The target is the hydrogenase maturation factor HypA from Betaproteobacteria.

Target sequence: MHEMSLAEGVRSIVEDTARNHGASRVEAVVLEIGDLAAVEVESLRFCLDVVLKDSVADGATVSIERVPGTGWCLRCAETVAIAQRYDACPRCGGYQVQPTGGTEMRVKEMALASGEPTPEKES

Starting nanobody, numbered sequentially along the chain: QVQLQESGGGLVQAGGSLRLSCAASGRTLSNYAMGWFRKAPGKEREFVAAILGSGRFTYYADSVKGRFAFSRDNAKNTVYLQMNSLKPEDTAVYYCVATDFFIGRVYRPESWDYWGQGTQVTVSS

Here is the predicted structure of the unmutated complex.
């Protein structure tokens, strides 16, 4: 399942990031997932619940933020809204539309736990 | 670049209320992590409050929890800090802070990329 592989990648990023910041627990993770990224969000959420168990992000609140699909229509020379990759331009009906937004698949925010012992002397 | 402008500071009697506002120019704040810090004379910058995840996660320093409320109005591209039951110890310059991709601990000034100019809040007894 593609969503499982994405969830495994998220766990790797979260663990690497927490390690790099000297943190043993992650409190919140925000993902940015574009409408054009071909990701089924509810499937991804299920996979994340499974994959993050027993990680530094176990029990963390995970939020998925959607980004609307946009594309540049070459024929109209303007940005248009699109729901899927390869959608026709809603203005002219042409298919020369290049995605300009909504393809995101990334970790946007990660809050490390508050009140955790601070290892500030370990530079 | 994001430019942050605080407003709403002033002089208030202990027990009173103030509402701070922070507006941005140049960029929309809807995807930014936002927060407030304060600096009193002779003290380090102190974390006050933060909103992450487009308002899903709200954090408060223990010293202000239950008295302050942080909110975001994306339609107005503005965040607010409602400060109630003010004490003389709340006297400080209050800074609005922001960052686009937040990775870190909310209480650390180093986690925040953009800082406003500050607005003075003075609480008299």
């Amino acid at each position: 399942m593609h969503e499982m592989s994405l969830a495994e990648g998220v766990r790797s990023i979260v663990e690497d990031t927490a390690r790099n910041h000297g943190a043993s627990r992650v409190e919140a993770v925000v993902l940015e997932i574009g409408d054009l990224a071909a990701v089924e969000v509810e499937s991804l959420r299920f996979c994340l619940d499974v994959v993050l168990k027993d990680s530094v992000a176990d029990g963390a609140t995970v939020s998925i933020e959607r980004v609307p699909g946009t594309g540049w229509c070459l024929r109209c020379a303007e940005t248009v809204a699109i729901a899927q990759r390869y959608d026709a331009c809603p203005r002219c009906g042409g298919y020369q539309v290049q995605p300009t937004g909504g393809t995101e698949m990334r970790v946007k925010e990660m809050a490390l736990a508050s009140g955790e012992p601070t290892p500030e002397k370990e530079s | 670049q994001v430019q942050l402008q605080e407003s709403g500071g002033g002089l208030v009697q202990a027990g009173g209320s103030l509402r701070l506002s922070c507006a941005a120019s140049g960029r929309t704040l809807s995807n930014y992590a936002m927060g407030w810090f304060r600096k009193a004379p002779g003290k380090e910058r102190e974390f006050v409050a933060a909103i992450l995840g487009s308002g899903r996660f709200t954090y408060y320093a223990d010293s202000v929890k239950g008295r302050f409320a942080f909110s975001r109005d994306n339609a107005k591209n503005t965040v607010y800090l409602q400060m109630n039951s003010l004490k003389p110890e709340d006297t400080a310059v209050y800074y609005c802070v922001a960052t686009d991709f937040f990775i870190g601990r909310v209480y650390r000034p180093e986690s925040w990329d953009y800082w406003g100019q500050g607005t003075q809040v003075t609480v008299s007894s």

Nothing here was measured in a lab: every structure and every outcome is a computed prediction.

## Round 1: Tyr107Gln

Tyr107, in the binder's CDR3, rests against target Ser114. Does Tyr107Gln gain or lose predicted affinity relative to the parent sequence, the best design so far?

Neither, so it is not kept. Glutamine only grazes Ser114, and binder Asn31 loses its backbone hydrogen bond to target Lys108. Neither contact seems essential.

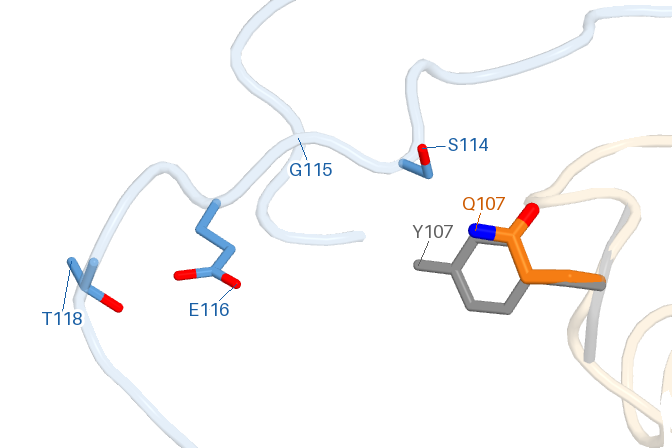
Tyr107Gln, with the old side chain gray and the new one orange, beside target Ser114, Gly115, Glu116 and Thr118 in blue. Each close-up shows one of several predicted models, with close polar atoms joined by dashes; the text follows the consensus of the predictions, so the two can differ.

## Round 2: Phe57Leu/Phe102Gly

In CDR2, Phe57 lies across target Ala28, Val30, Thr61 and Ser63. In CDR3, Phe102 touches target Glu109 and pairs its backbone with Lys108 and Met110. Does Phe57Leu/Phe102Gly help or hurt modelled binding?

It hurts badly, leaving no reliable binding pose. Losing both rings probably removes packing, and glycine may loosen the backbone pairing, but the two effects cannot be separated.

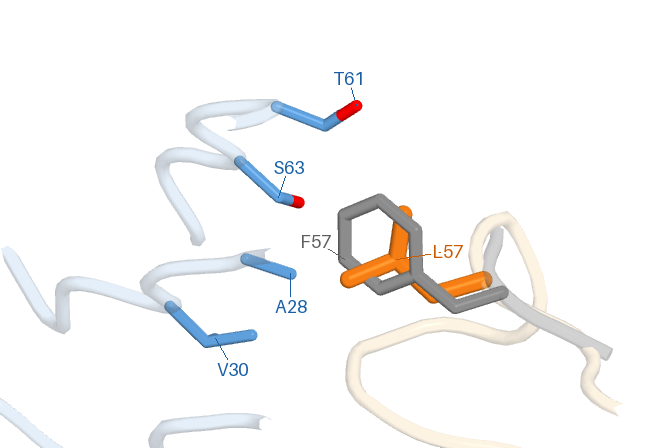
Phe57Leu beside target Ala28, Val30, Thr61 and Ser63.

## Round 3: Tyr32Lys

Tyr32 of CDR1 only brushes target Lys108 and Glu109. Is Tyr32Lys a predicted improvement or a regression?

Neither; it performs on par, and the parent sequence stays. Lysine is just as peripheral, forming no steady salt bridge with Glu109.

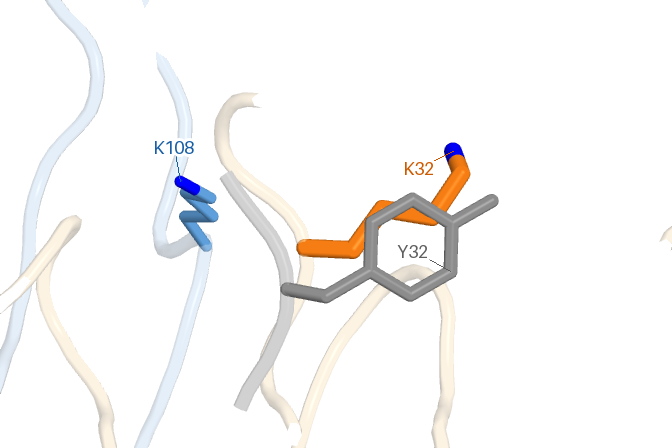
Tyr32Lys near target Lys108.

## Round 4: Gly104Val

Gly104 of CDR3 hydrogen-bonds, backbone to backbone, with target Met110 and Leu112. Is Gly104Val expected to gain or lose affinity?

It loses a great deal of predicted affinity, and the binder's placement becomes uncertain. A branched side chain may not fit where the backbones meet, or the loop may need a bend that favors glycine.

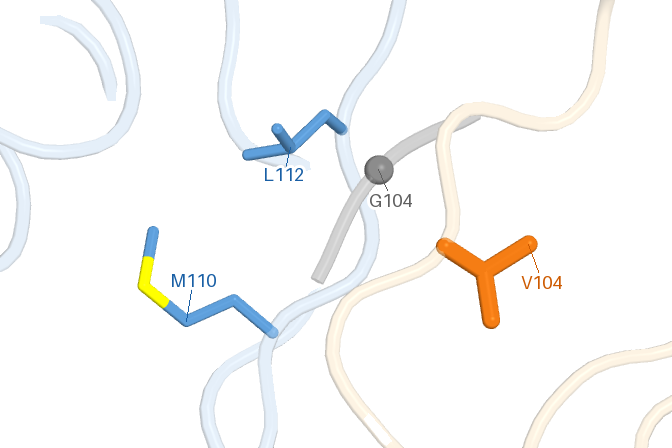
Gly104Val beside target Met110 and Leu112.

## Round 5: Phe101Leu/Phe102Ala

Binder Phe101 leans on target Arg106 and Lys108, while its neighbor Phe102 covers target Glu109. Does Phe101Leu/Phe102Ala help or hurt?

It hurts predicted binding severely, and no convincing complex emerges. Flat rings can lie along the hydrocarbon stems of long charged side chains, which the smaller replacements probably do less well. Either mutation could be responsible.

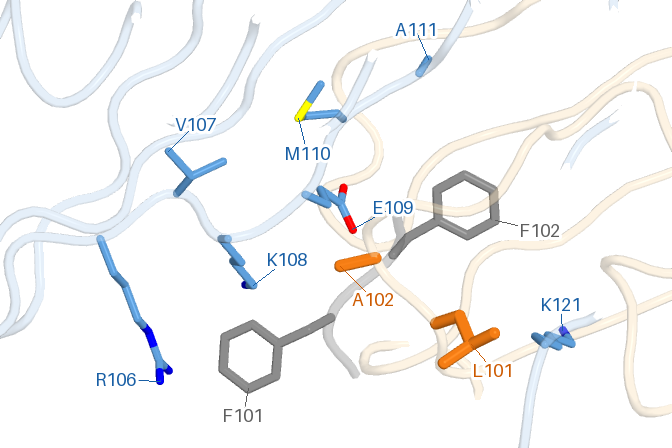
Phe101Leu/Phe102Ala along target Arg106 through Ala111.

## Round 6: Gly53Glu

The backbone of Gly53, in CDR2, hydrogen-bonds to target Glu109. For computed binding, is Gly53Glu an improvement or a regression?

A large regression, with no dependable pose. Glutamate likely crowds this spot, and it may also be repelled by Glu109.

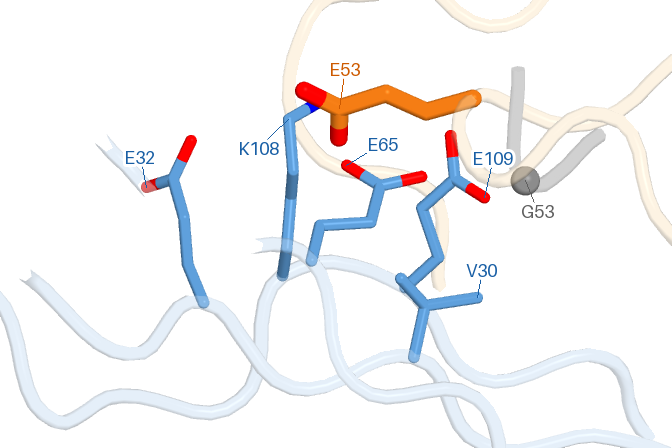
Gly53Glu, laid onto the earlier design's pose, among target Val30, Glu32, Glu65, Lys108 and Glu109.

## Round 7: Arg105Gln

Arg105 of CDR3 hydrogen-bonds to the backbone of target His21 and Gly22 and rests on Leu112. Does Arg105Gln gain or lose affinity?

It loses predicted affinity. Glutamine keeps the Leu112 contact but neither hydrogen bond. Arginine's reach and positive charge plausibly suit the exposed carbonyls at the end of this target helix.

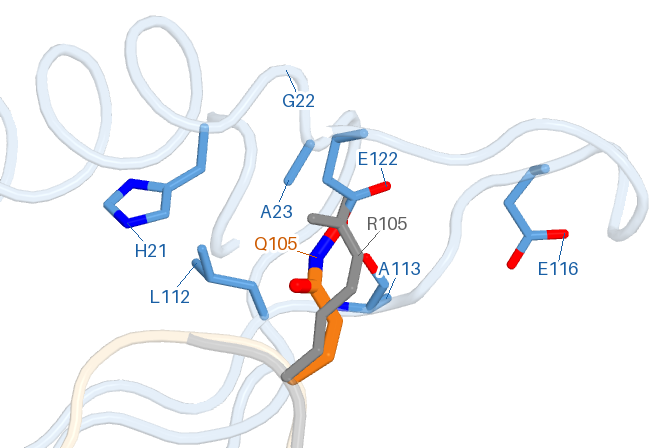
Arg105Gln near target His21, Gly22, Ala23 and Leu112.

## Round 8: Phe101Leu/Arg108Ile

Binder Phe101 contacts target Arg106 and Lys108, whereas the binder's own Arg108, in CDR3, has no lasting target partner. Is Phe101Leu/Arg108Ile predicted to help or hurt?

It hurts, and the pose is too uncertain to read. The lost ring is the likelier cause because it sat at the interface, though the pair does not prove this.

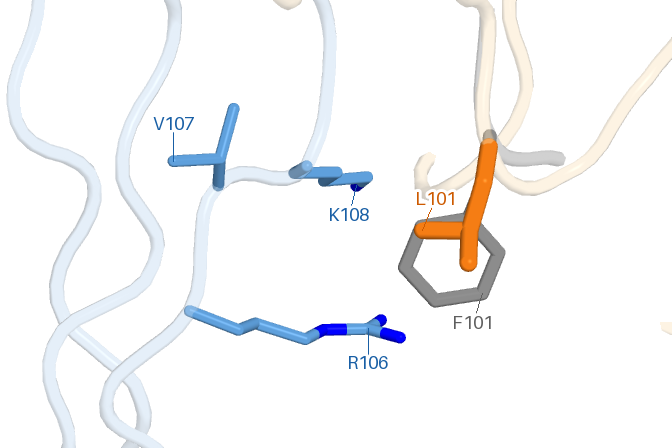
Phe101Leu beside target Arg106, Val107 and Lys108.

## Round 9: Gly104Arg

Binder Gly104 pairs with the backbone of target Met110 and Leu112. Is Gly104Arg an improvement or a regression in modelled binding?

A steep regression, without a well-defined complex. Valine and arginine differ greatly yet fare alike, suggesting that the position needs glycine's small size or flexibility.

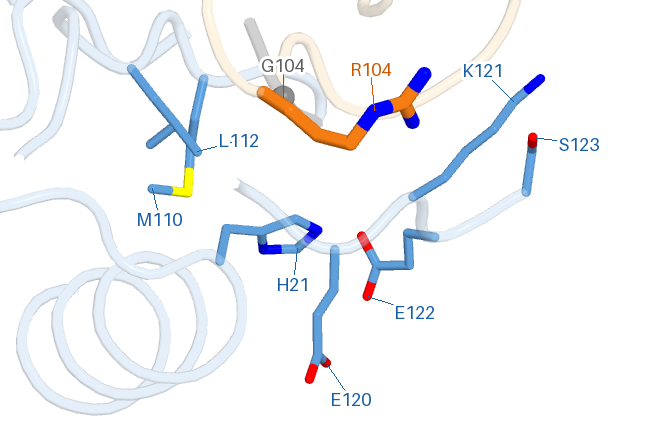
Gly104Arg near target His21, Met110 and Leu112.

## Round 10: Arg108Leu

Binder Arg108 makes no consistent contact with the target. Does Arg108Leu gain or lose predicted affinity?

Neither gain nor loss, and it is not carried forward. Leucine does not engage the target either. Tolerance of a hydrophobic residue here points further toward Phe101Leu as the problem in round 8, although leucine is not isoleucine.

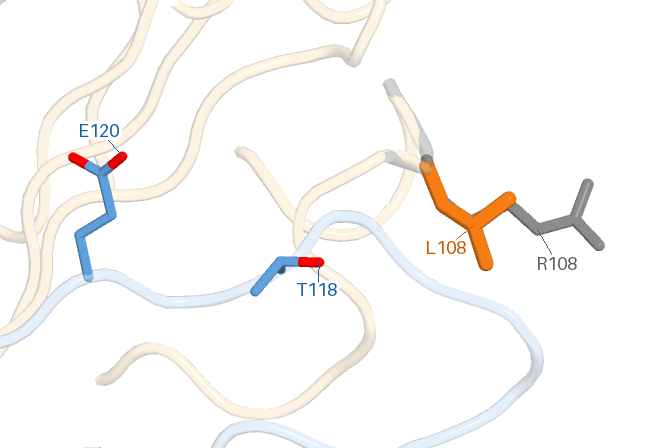
Arg108Leu with target Thr118 and Glu120.

## Round 11: Ile103Thr

Ile103 of CDR3 sits against target Met110. Does Ile103Thr help or hurt computed binding?

It hurts greatly, and the binder cannot be placed with confidence. In this parent sequence, a smaller, more polar side chain may give up needed hydrophobic contact.

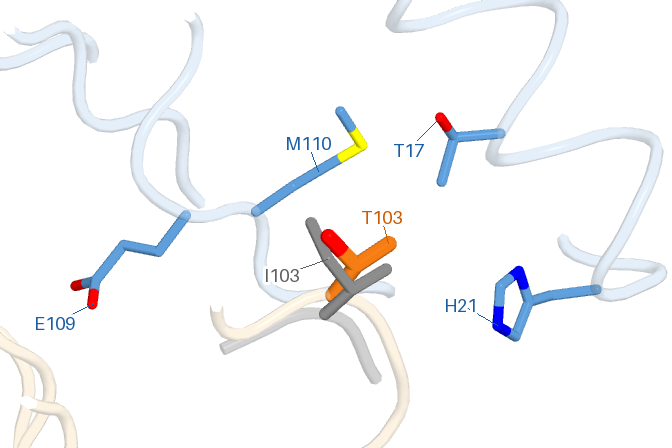
Ile103Thr among target Thr17, His21, Glu109 and Met110.

## Round 12: Arg56Ala

Arg56 of CDR2 hydrogen-bonds to target Ser63. Is Arg56Ala a predicted improvement or a regression?

An improvement, and it becomes the parent sequence. Alanine hardly reaches Ser63, but the backbone of binder Ala33 now bonds to target Glu109, and binder Ile103 shifts from target Met110 to Thr17 and His21. Hydrogen bonds from binder Asn31 to target Lys108 and from binder Arg105 to target His21 disappear. Removing the long arginine may let the loops settle more favorably.

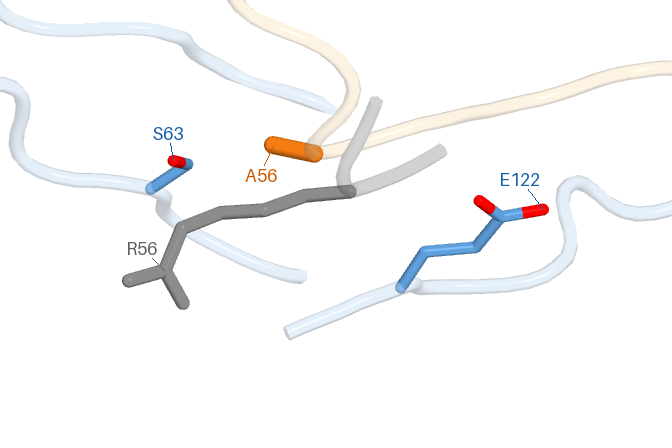
Arg56Ala with target Ser63 and Glu122.

## Round 13: Thr58Arg/Ile103Thr

Thr58 of CDR2 has no regular target contact, and binder Ile103 now meets target Thr17 and His21. Does Thr58Arg/Ile103Thr gain or lose expected affinity?

Neither, so the parent sequence stands. Arg58 finds no partner, and Thr103 keeps both contacts. Binder Arg105 and Tyr107 gain hydrogen bonds to the backbone of target His21 and Ser114, respectively. Threonine may suit these more polar neighbors better than it suited Met110 in round 11, though compensation by Thr58Arg remains possible.

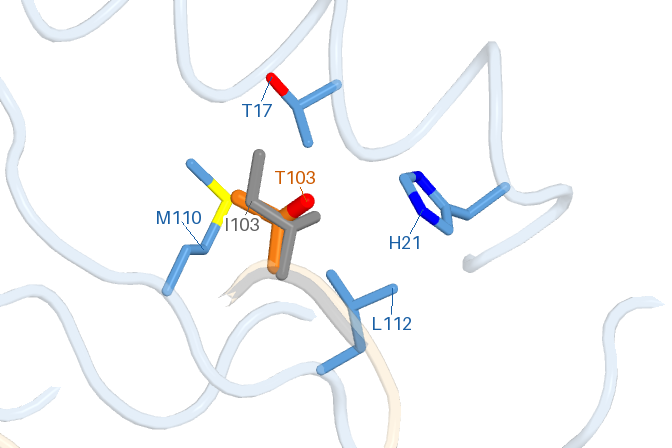
Ile103Thr among target Thr17, His21, Met110 and Leu112.

## Round 14: Ser54Asp

Ser54 of CDR2 bonds through its backbone to target Glu65. Does Ser54Asp help or hurt predicted binding?

Neither, and it is not kept. The backbone bond survives, perhaps explaining why an acid is tolerated beside a glutamate. Binder Arg105 trades contact with target Ser114 for a hydrogen bond to the His21 backbone.

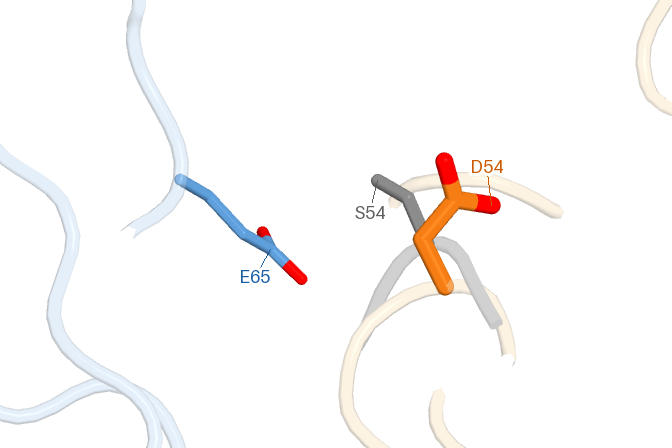
Ser54Asp beside target Glu65.

## Round 15: Ile103Tyr

Binder Ile103 touches Thr17 and His21 on the target helix. In modelled binding, is Ile103Tyr an improvement or a regression?

An improvement, and it joins Arg56Ala in the parent sequence. Tyrosine spans target Ile13 and Thr17 on the helix and Val107, Glu109 and Met110 on the strand. Its hydroxyl bonds to the Val107 backbone and its own backbone to His21, while binder Arg105 again exchanges target Ser114 for His21. The ring probably fills the space between helix and strand, anchored by its polar tip.

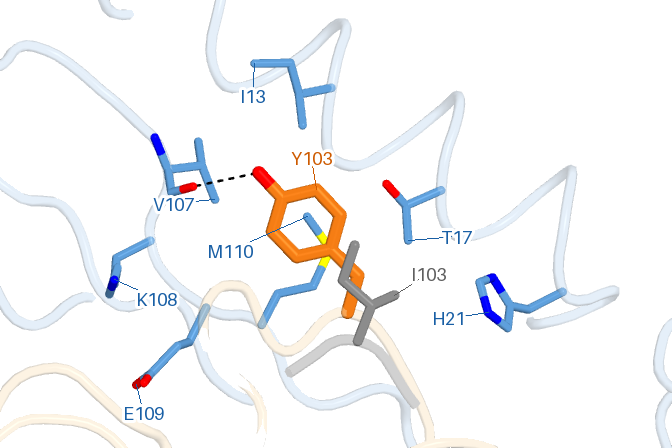
Ile103Tyr among target Ile13, Thr17, His21, Val107, Glu109 and Met110.

## Round 16: Gly53Ile/Tyr103Trp

Binder Gly53 bonds to target Glu109, and binder Tyr103 bridges the target's helix and strand. Does Gly53Ile/Tyr103Trp gain or lose affinity?

It loses predicted affinity heavily. Ile53 keeps the bond and presses on target Lys108 and Glu109. Trp103 retains the strand contacts and Ile13 but loses target Thr17 and His21. Binder Ala33 and Ser54 lose their hydrogen bonds to target Glu109 and Glu65, and new packing against target Ala111 and Ser114 does not compensate. Bulk at position 53 may displace its neighbors, consistent with round 6, but tryptophan could share the blame.

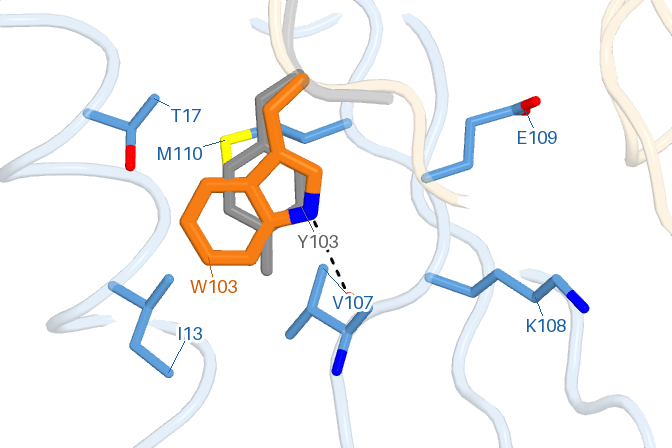
Tyr103Trp among target Ile13, Thr17, Val107, Glu109 and Met110.

## Round 17: Asn31Asp/Ser111Asp

In the current parent sequence, Asn31 of CDR1 again bonds through its backbone to target Lys108, while Ser111 of CDR3 has no stable target contact. Does Asn31Asp/Ser111Asp help or hurt?

It helps predicted binding, and both mutations are kept. Asp31 only skims target Lys108 and Glu109, and Asp111 scarcely meets target His21, so the contacts do not explain the gain. Longer-range charge attraction is possible, but neither mutation can be credited alone.

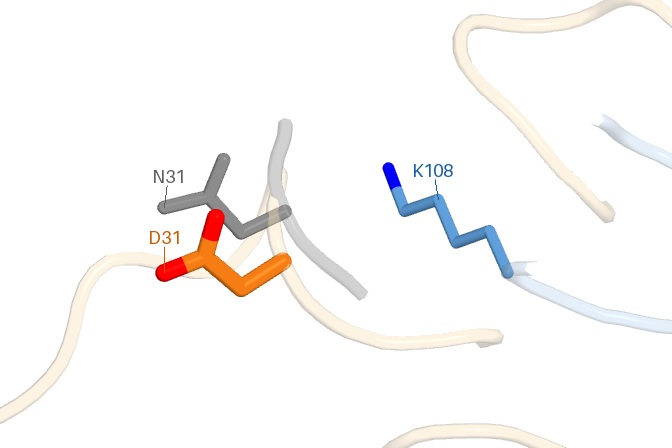
Asn31Asp near target Lys108.

## What HypA wants from a binder

The best design carries Asn31Asp/Arg56Ala/Ile103Tyr/Ser111Asp. It is predicted to be far better than the start, with moderate confidence in its modelled interface.

Final sequence: QVQLQESGGGLVQAGGSLRLSCAASGRTLSDYAMGWFRKAPGKEREFVAAILGSGAFTYYADSVKGRFAFSRDNAKNTVYLQMNSLKPEDTAVYYCVATDFFYGRVYRPEDWDYWGQGTQVTVSS

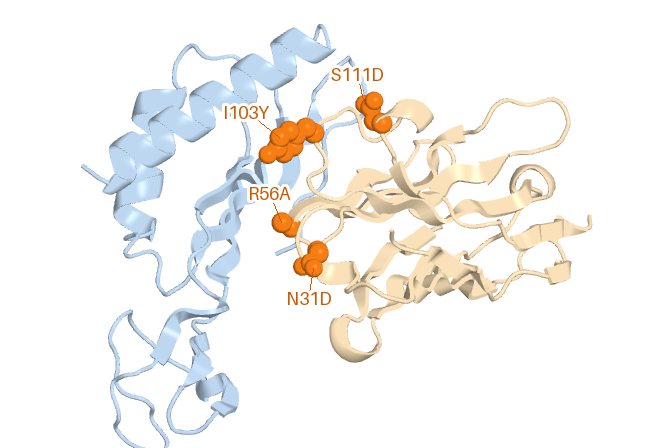
The final complex, with the target pale blue, the binder pale orange and the side chains that differ from the start as orange spheres.

The predictions favor a CDR3 whose backbone, at positions 102 and 104, pairs with the target strand around Met110 and Leu112. In the binder they favor glycine at 104, tyrosine at 103 to bridge helix and strand, and arginine at 105 to reach the helix end. Phenylalanines at 57, 101 and 102 look worth keeping, although they were changed only in double mutants. CDR2 does best with glycine at 53 and alanine rather than arginine at 56. Aspartates at 31 and 111 help as a pair, while positions 32, 54, 107 and 108 each tolerate the single mutation tried.

The predictions argue against adding side chains at 53 or 104, shrinking the aromatic residues or shortening Arg105. Threonine at 103 is a risk that depends on the rest of the sequence.